# Shaping a minibinder for a Scalindua membrane protein

The target is an integral membrane protein from Scalindua, possibly just one domain of it.

Target sequence: MAEENVTNLTADVDVKGTIKFGKVMKIEGKFEGELESNEGELIIGKAGAIKANVKVKNAAIEGRVDGNIFASERVVLKQKAQLIGDLQAKTLVIEEGVVFVGQCNVNPNGMKPEKQTFGEVKKEEKKNIISR

Starting binder sequence: NEEEEEEEEELNYNFVFYLLKKLLPPKFYLKLAEISFSKDGKPRLILTLKNESGDEKKAEKRAKEIKKFFEKKGFDVKITIQ

All the structures and binding effects described here are predicted by computation, and none is measured.

## The binder's first helix and the following loop

The first trial is E7M, in the binder's first helix, where E7 has no lasting contact with the target. Predicted binding is essentially unchanged. The pose shifts, but methionine finds no partner either, and the starting design remains the incumbent, the best design so far.

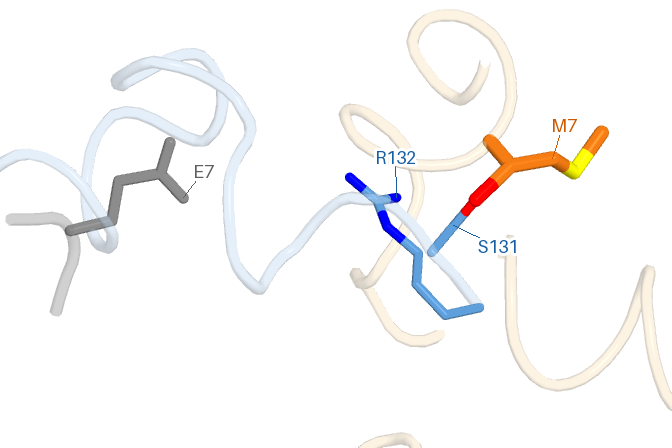
E7M near target S131 and R132, with the old side chain in gray, the new one in orange and target residues in blue. Throughout, dashed lines are the polar contacts of just the one model drawn; the text follows the consensus of the predictions, so the two can differ.

N12L replaces a loop asparagine that also lacks a steady target contact. The predicted effect is negative, and the complex has no reliable pose. Contacts don't explain this, though asparagine adopts turn geometries that leucine finds less comfortable.

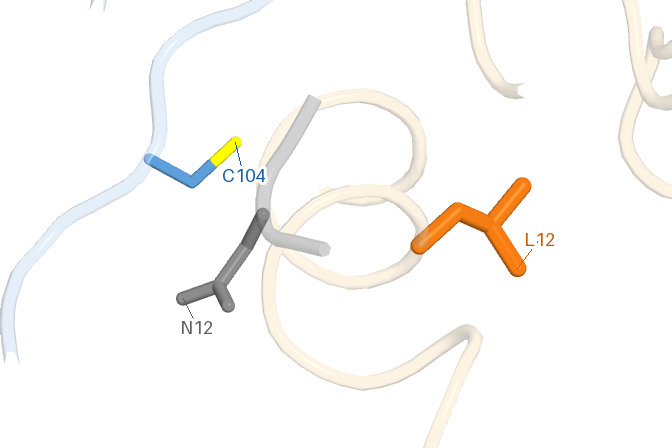
N12L beside target C104.

## The binder's first strand

L30Y enlarges a strand residue that only grazes target E96. The prediction is about level with the incumbent. In a shifted pose, tyrosine brushes target I94, E95 and E96, probably too lightly to matter, so L30 stays.

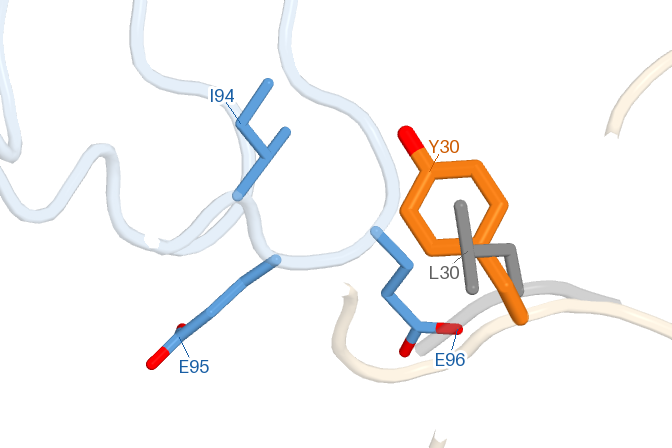
L30Y with target I94, E95 and E96.

Farther along, binder S36 rests against target T91, and S36A removes its hydroxyl. This is expected to reduce affinity, and no dependable pose emerges. Serine may make a better polar neighbor for threonine, although no hydrogen bond between them is modelled.

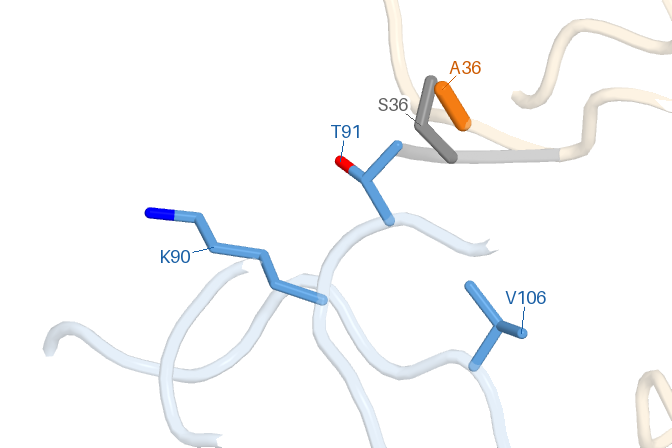
S36A with target K90, T91 and V106.

A33T alters a binder residue whose backbone hydrogen-bonds to that of target I94. The variant is predicted to bind worse, with its placement uncertain. Threonine usually suits strands, so the trouble may be too little room for a branched side chain.

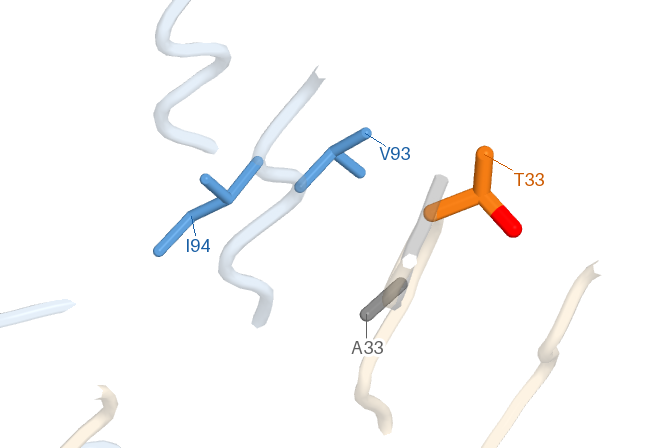
A33T beside target V93 and I94.

E34R reverses the charge of a binder residue lying against target T91 and V93. It comes out behind in the prediction and cannot be positioned with confidence. Repulsion from nearby target R74 is one plausible cause.

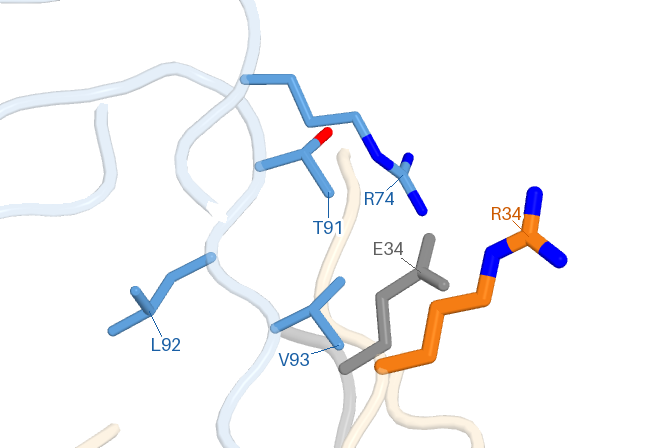
E34R with target R74, T91, L92 and V93.

## Around target C104, V106 and E96

The next trial combines L11N and K50R. Binder L11, at the end of the first helix, hardly reaches target C104, while K50, on the second strand, has no regular partner. Together they are predicted to improve binding greatly, and this design becomes the incumbent.

In the new pose, binder N11 makes a backbone hydrogen bond with target V106 and leans on N107. Binder N12 hydrogen-bonds to target Q103, and binder Y13 and N14 to the backbone of target C104, though Y13 stops packing against that residue. R50 forms a salt bridge with target E96. Either the backbone pairing or the charge pair could drive the gain, since neither change is tested alone.

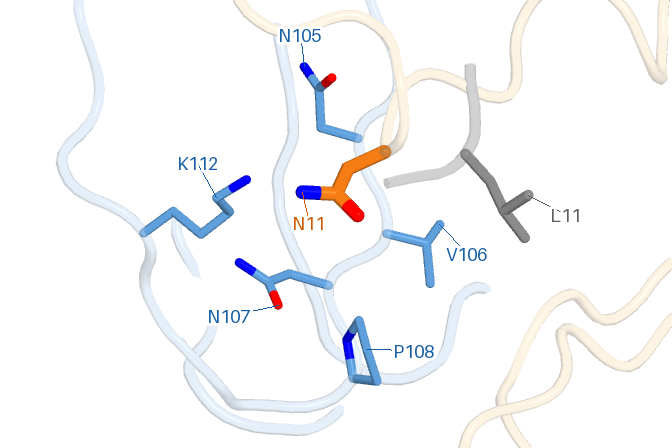
L11N with target N105, V106, N107 and P108.

Y13E puts an acid in the binder's second helix, where tyrosine now pairs with the backbone of target C104 and lies against V106. The predicted effect is strongly negative, leaving no trustworthy pose. A charged group is probably a poor substitute for an aromatic ring on this nonpolar surface.

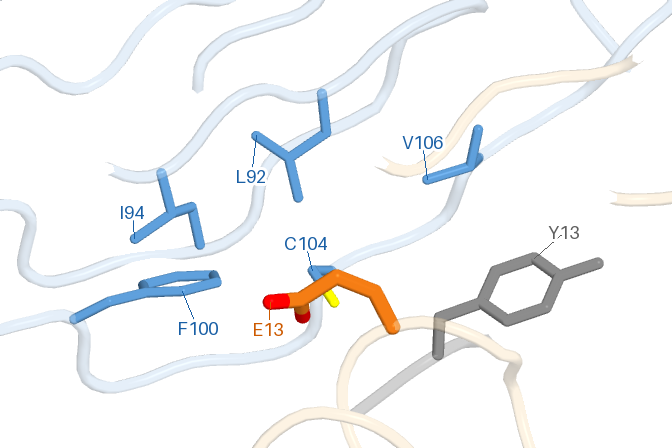
Y13E with target L92, I94, F100, C104 and V106.

## The strand face over target V93

L32R changes a leucine on the binder's first strand that packs against target V93. It is expected to enhance affinity and joins N11 and R50 in the incumbent. The pose adjusts, and arginine keeps the V93 contact, presumably through its long hydrocarbon stem. It also approaches the like-charged target R74, so the contacts don't readily explain the gain. Attraction to nearby target E95 might compensate.

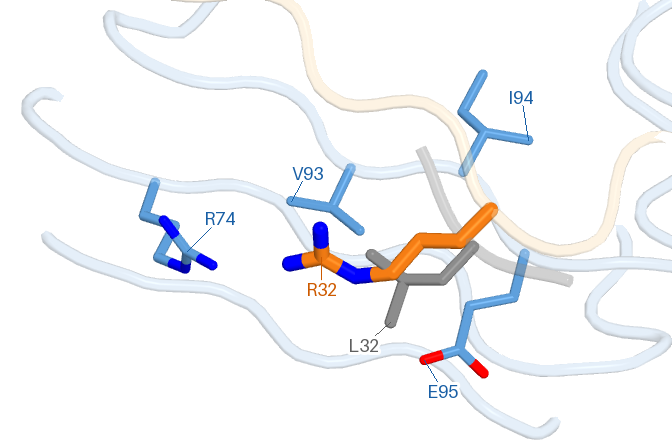
L32R with target R74, V93, I94 and E95.

## The aromatic contacts and the loop at target Q103

F17M and F37Q remove two binder rings together. F17, in the second helix, covers target L92, I94 and C104, and F37, on the first strand, covers V106, N107 and P108. The pair is predicted to impair binding severely. M17 has no steady contact, while Q37 hydrogen-bonds to N107 and touches P108 but leaves V106. Binder Y13 moves onto the patch F17 vacated, and N11 and N12 lose their hydrogen bonds to the target. Lost nonpolar packing is a likely cause, but this trial cannot divide the blame.

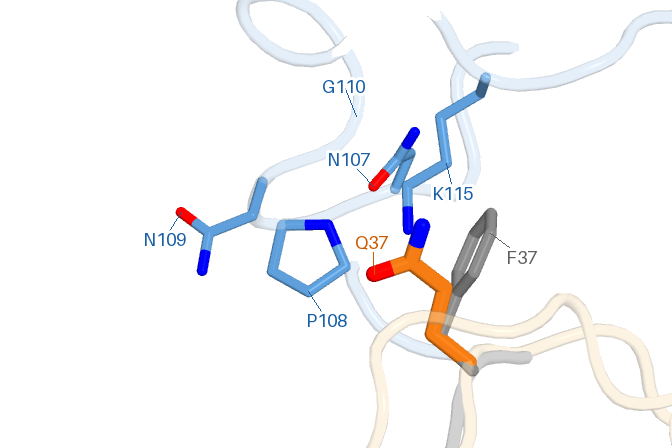
F37Q with target N107, P108, N109 and G110.

Next, N12I accompanies F37Q, replacing the binder's hydrogen-bond partner for target Q103 along with the ring over V106, N107 and P108. This variant is predicted to bind worse. I12 settles on V106, and Q37 retains only N107. Binder N11 and Y13 find other contacts but give up their backbone pairing with V106 and C104, which may be the costlier loss.

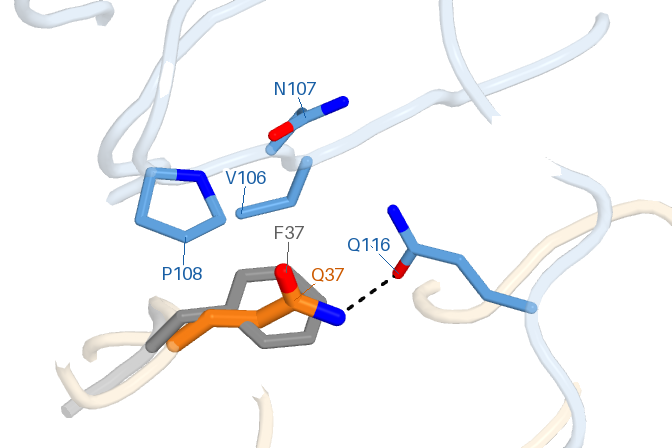
F37Q with target V106, N107, P108 and Q116.

N12I is then tried alone, at the same partner of target Q103. The predicted effect is negative. Isoleucine packs against target V106 and F118, but the pose moves and the N11 and Y13 backbone bonds again disappear. Leucine also fared poorly here before the Q103 bond existed, suggesting that asparagine helps shape the loop and that extra nonpolar contact does not make up for it.

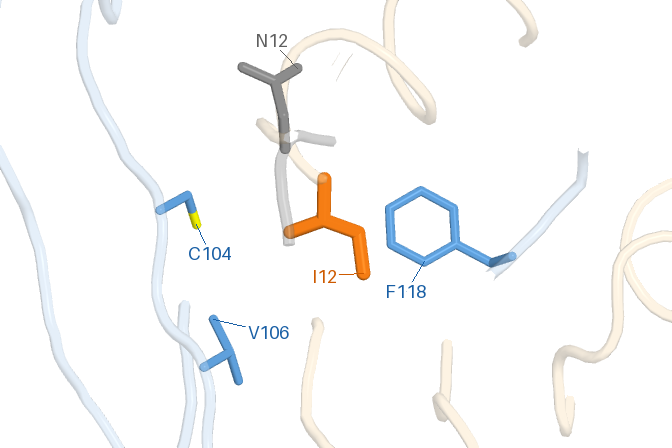
N12I with target C104, V106 and F118.

## The paired strand and the outlying helix

A33R and S36W add bulk at two binder strand positions, one backbone-bonded to target I94 and the other resting on T91. The design falls far behind in the prediction, with no credible pose. Crowding could disrupt the strand pairing, although the two changes cannot be separated, and the earlier setback with the smaller A36 shows that size is not the whole story.

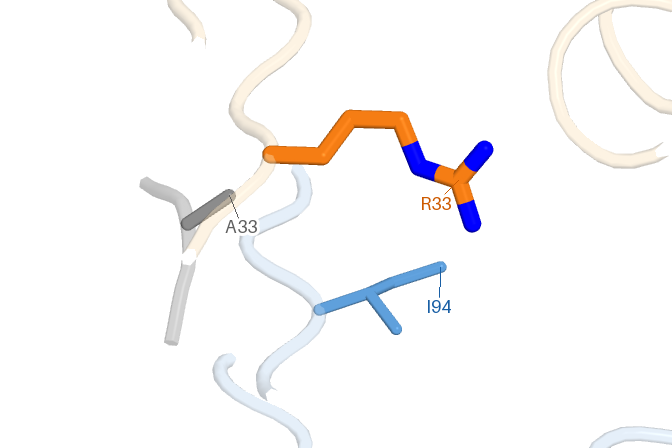
A33R beside target I94.

K61R swaps one positive residue for another in the binder's third helix, where lysine makes no stable target contact. The predicted effect is neutral. Arginine stays clear of the target too, and the incumbent keeps K61.

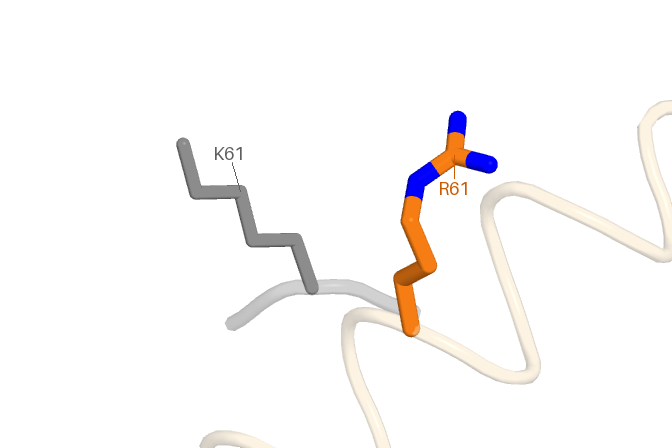
K61R, with no target residue near enough to draw.

R32P and F37Q come together, altering the binder residue over target V93 and the ring over V106, N107 and P108. They are expected to reduce affinity sharply, and the pose becomes unreliable. Proline lacks a backbone NH and tends to distort strands, so it may upset the neighboring bonds from binder K31 and A33, though it is never tried alone.

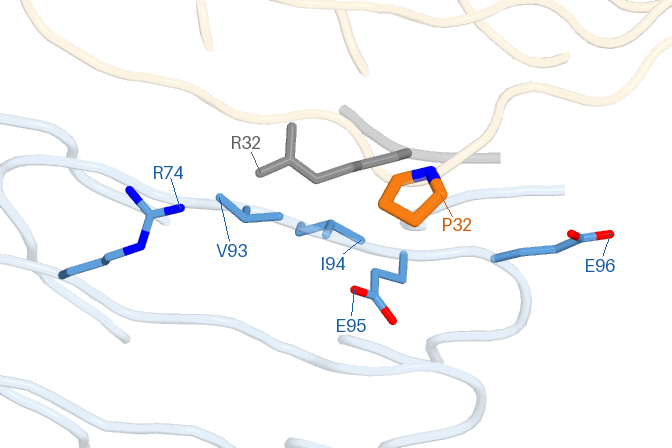
R32P with target R74, V93, I94, E95 and E96.

Another pair on this strand is Y29Q and R32E. Binder Y29 has no persistent target contact, while R32 lies on V93, close to R74. The combination is predicted to impair binding. In a shifted pose, Q29 skims target E96, and E32 keeps V93 but sits near the like-charged E95. That fits the idea that E95 favors a positive neighbor, but Y29Q could also contribute.

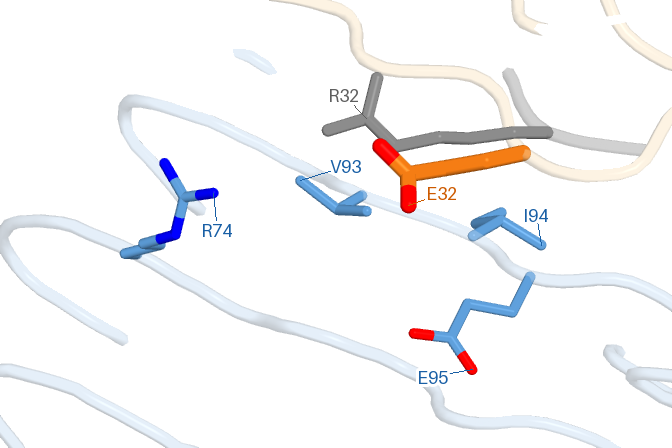
R32E with target R74, V93, I94 and E95.

## The second helix and the strand's far end

F17M now appears by itself, replacing the binder ring that spans target L92, I94 and C104. The variant is predicted to bind much worse. Methionine holds no steady contact, the pose shifts, and binder N11 and Y13 lose their backbone bonds to the target. Being nonpolar is apparently not enough: the broad, rigid ring seems to anchor the helix and the pairing beside it.

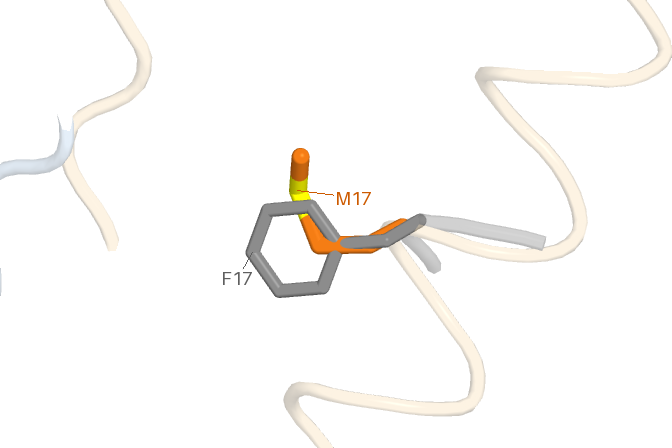
F17M, with no target residue in drawing range.

F15S is paired with E34Q. Binder F15, in the second helix, has no consistent target contact, and E34 lies against target T91 and V93. The predicted effect is strongly negative. S15 still contacts nothing on the target and Q34 keeps both neighbors, yet the pose moves and binder N11 and N12 lose their hydrogen bonds. F15 may support the binder's own fold, or the charge of E34 may matter near target R74; the trial cannot distinguish these.

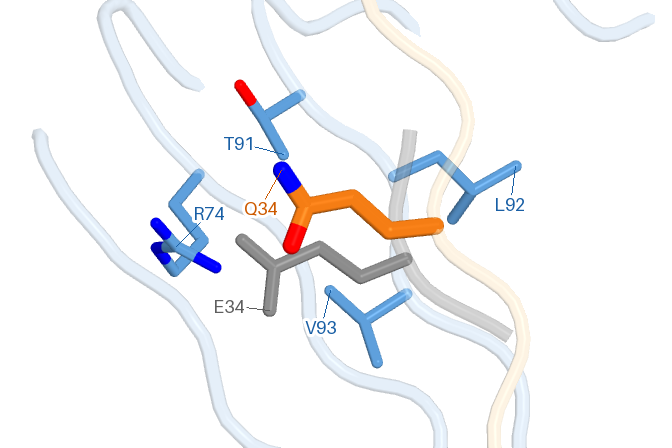
E34Q with target R74, T91, L92 and V93.

F37Q on its own replaces the binder ring lying across target V106, N107 and P108. It comes out behind in the prediction. With the pose shifted, glutamine hydrogen-bonds to the V106 backbone and touches P108. That polar bond apparently does not repay the loss of the ring's wider packing.

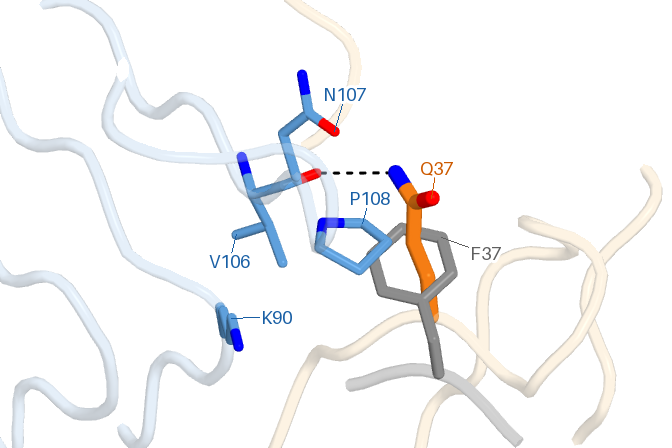
F37Q with target K90, V106, N107 and P108.

## The whole interface

The best design overall carries L11N, L32R and K50R. It is predicted to bind far better than the starting binder, and its interface is modelled with confidence.

Final binder sequence: NEEEEEEEEENNYNFVFYLLKKLLPPKFYLKRAEISFSKDGKPRLILTLRNESGDEKKAEKRAKEIKKFFEKKGFDVKITIQ

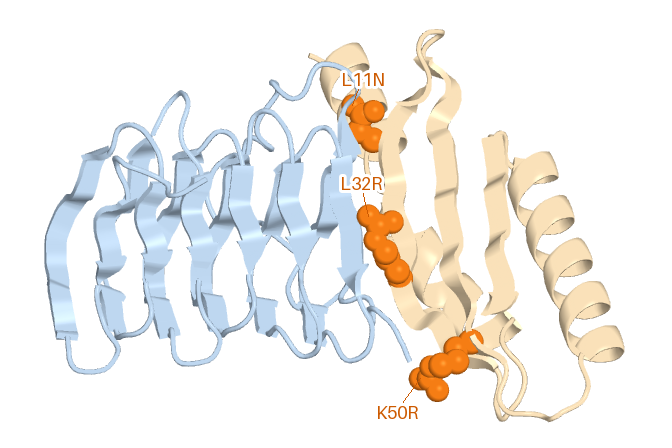
The final complex, with the target in pale blue, the binder in pale orange and side chains that differ from the start as orange spheres.

The predictions favor a binder that pairs with the target's backbone along two stretches. Binder K31, A33 and I35 bond to target E96, I94 and L92, while binder N11, Y13 and N14 engage target V106, C104 and G102. Asparagine is preferred at binder position 12, where it reaches target Q103.

The nonpolar surface favors aromatic side chains: binder F17 over target L92, I94 and C104, Y13 against V106, and F37 across V106 to P108. Along the binder strand, the predictions prefer small alanine at 33, serine at 36, glutamate at 34 and arginine at 32. Arginine at 50 complements target E96, though its benefit is known only together with N11.

The changes to avoid, by these predictions, are replacing those rings with polar or flexible side chains, putting leucine or isoleucine at 12, enlarging 33 and making 34 positive. Proline or glutamate at 32 and serine at 15 are suspect, but were tried only in pairs. The changes at binder positions 7, 30 and 61 make little predicted difference.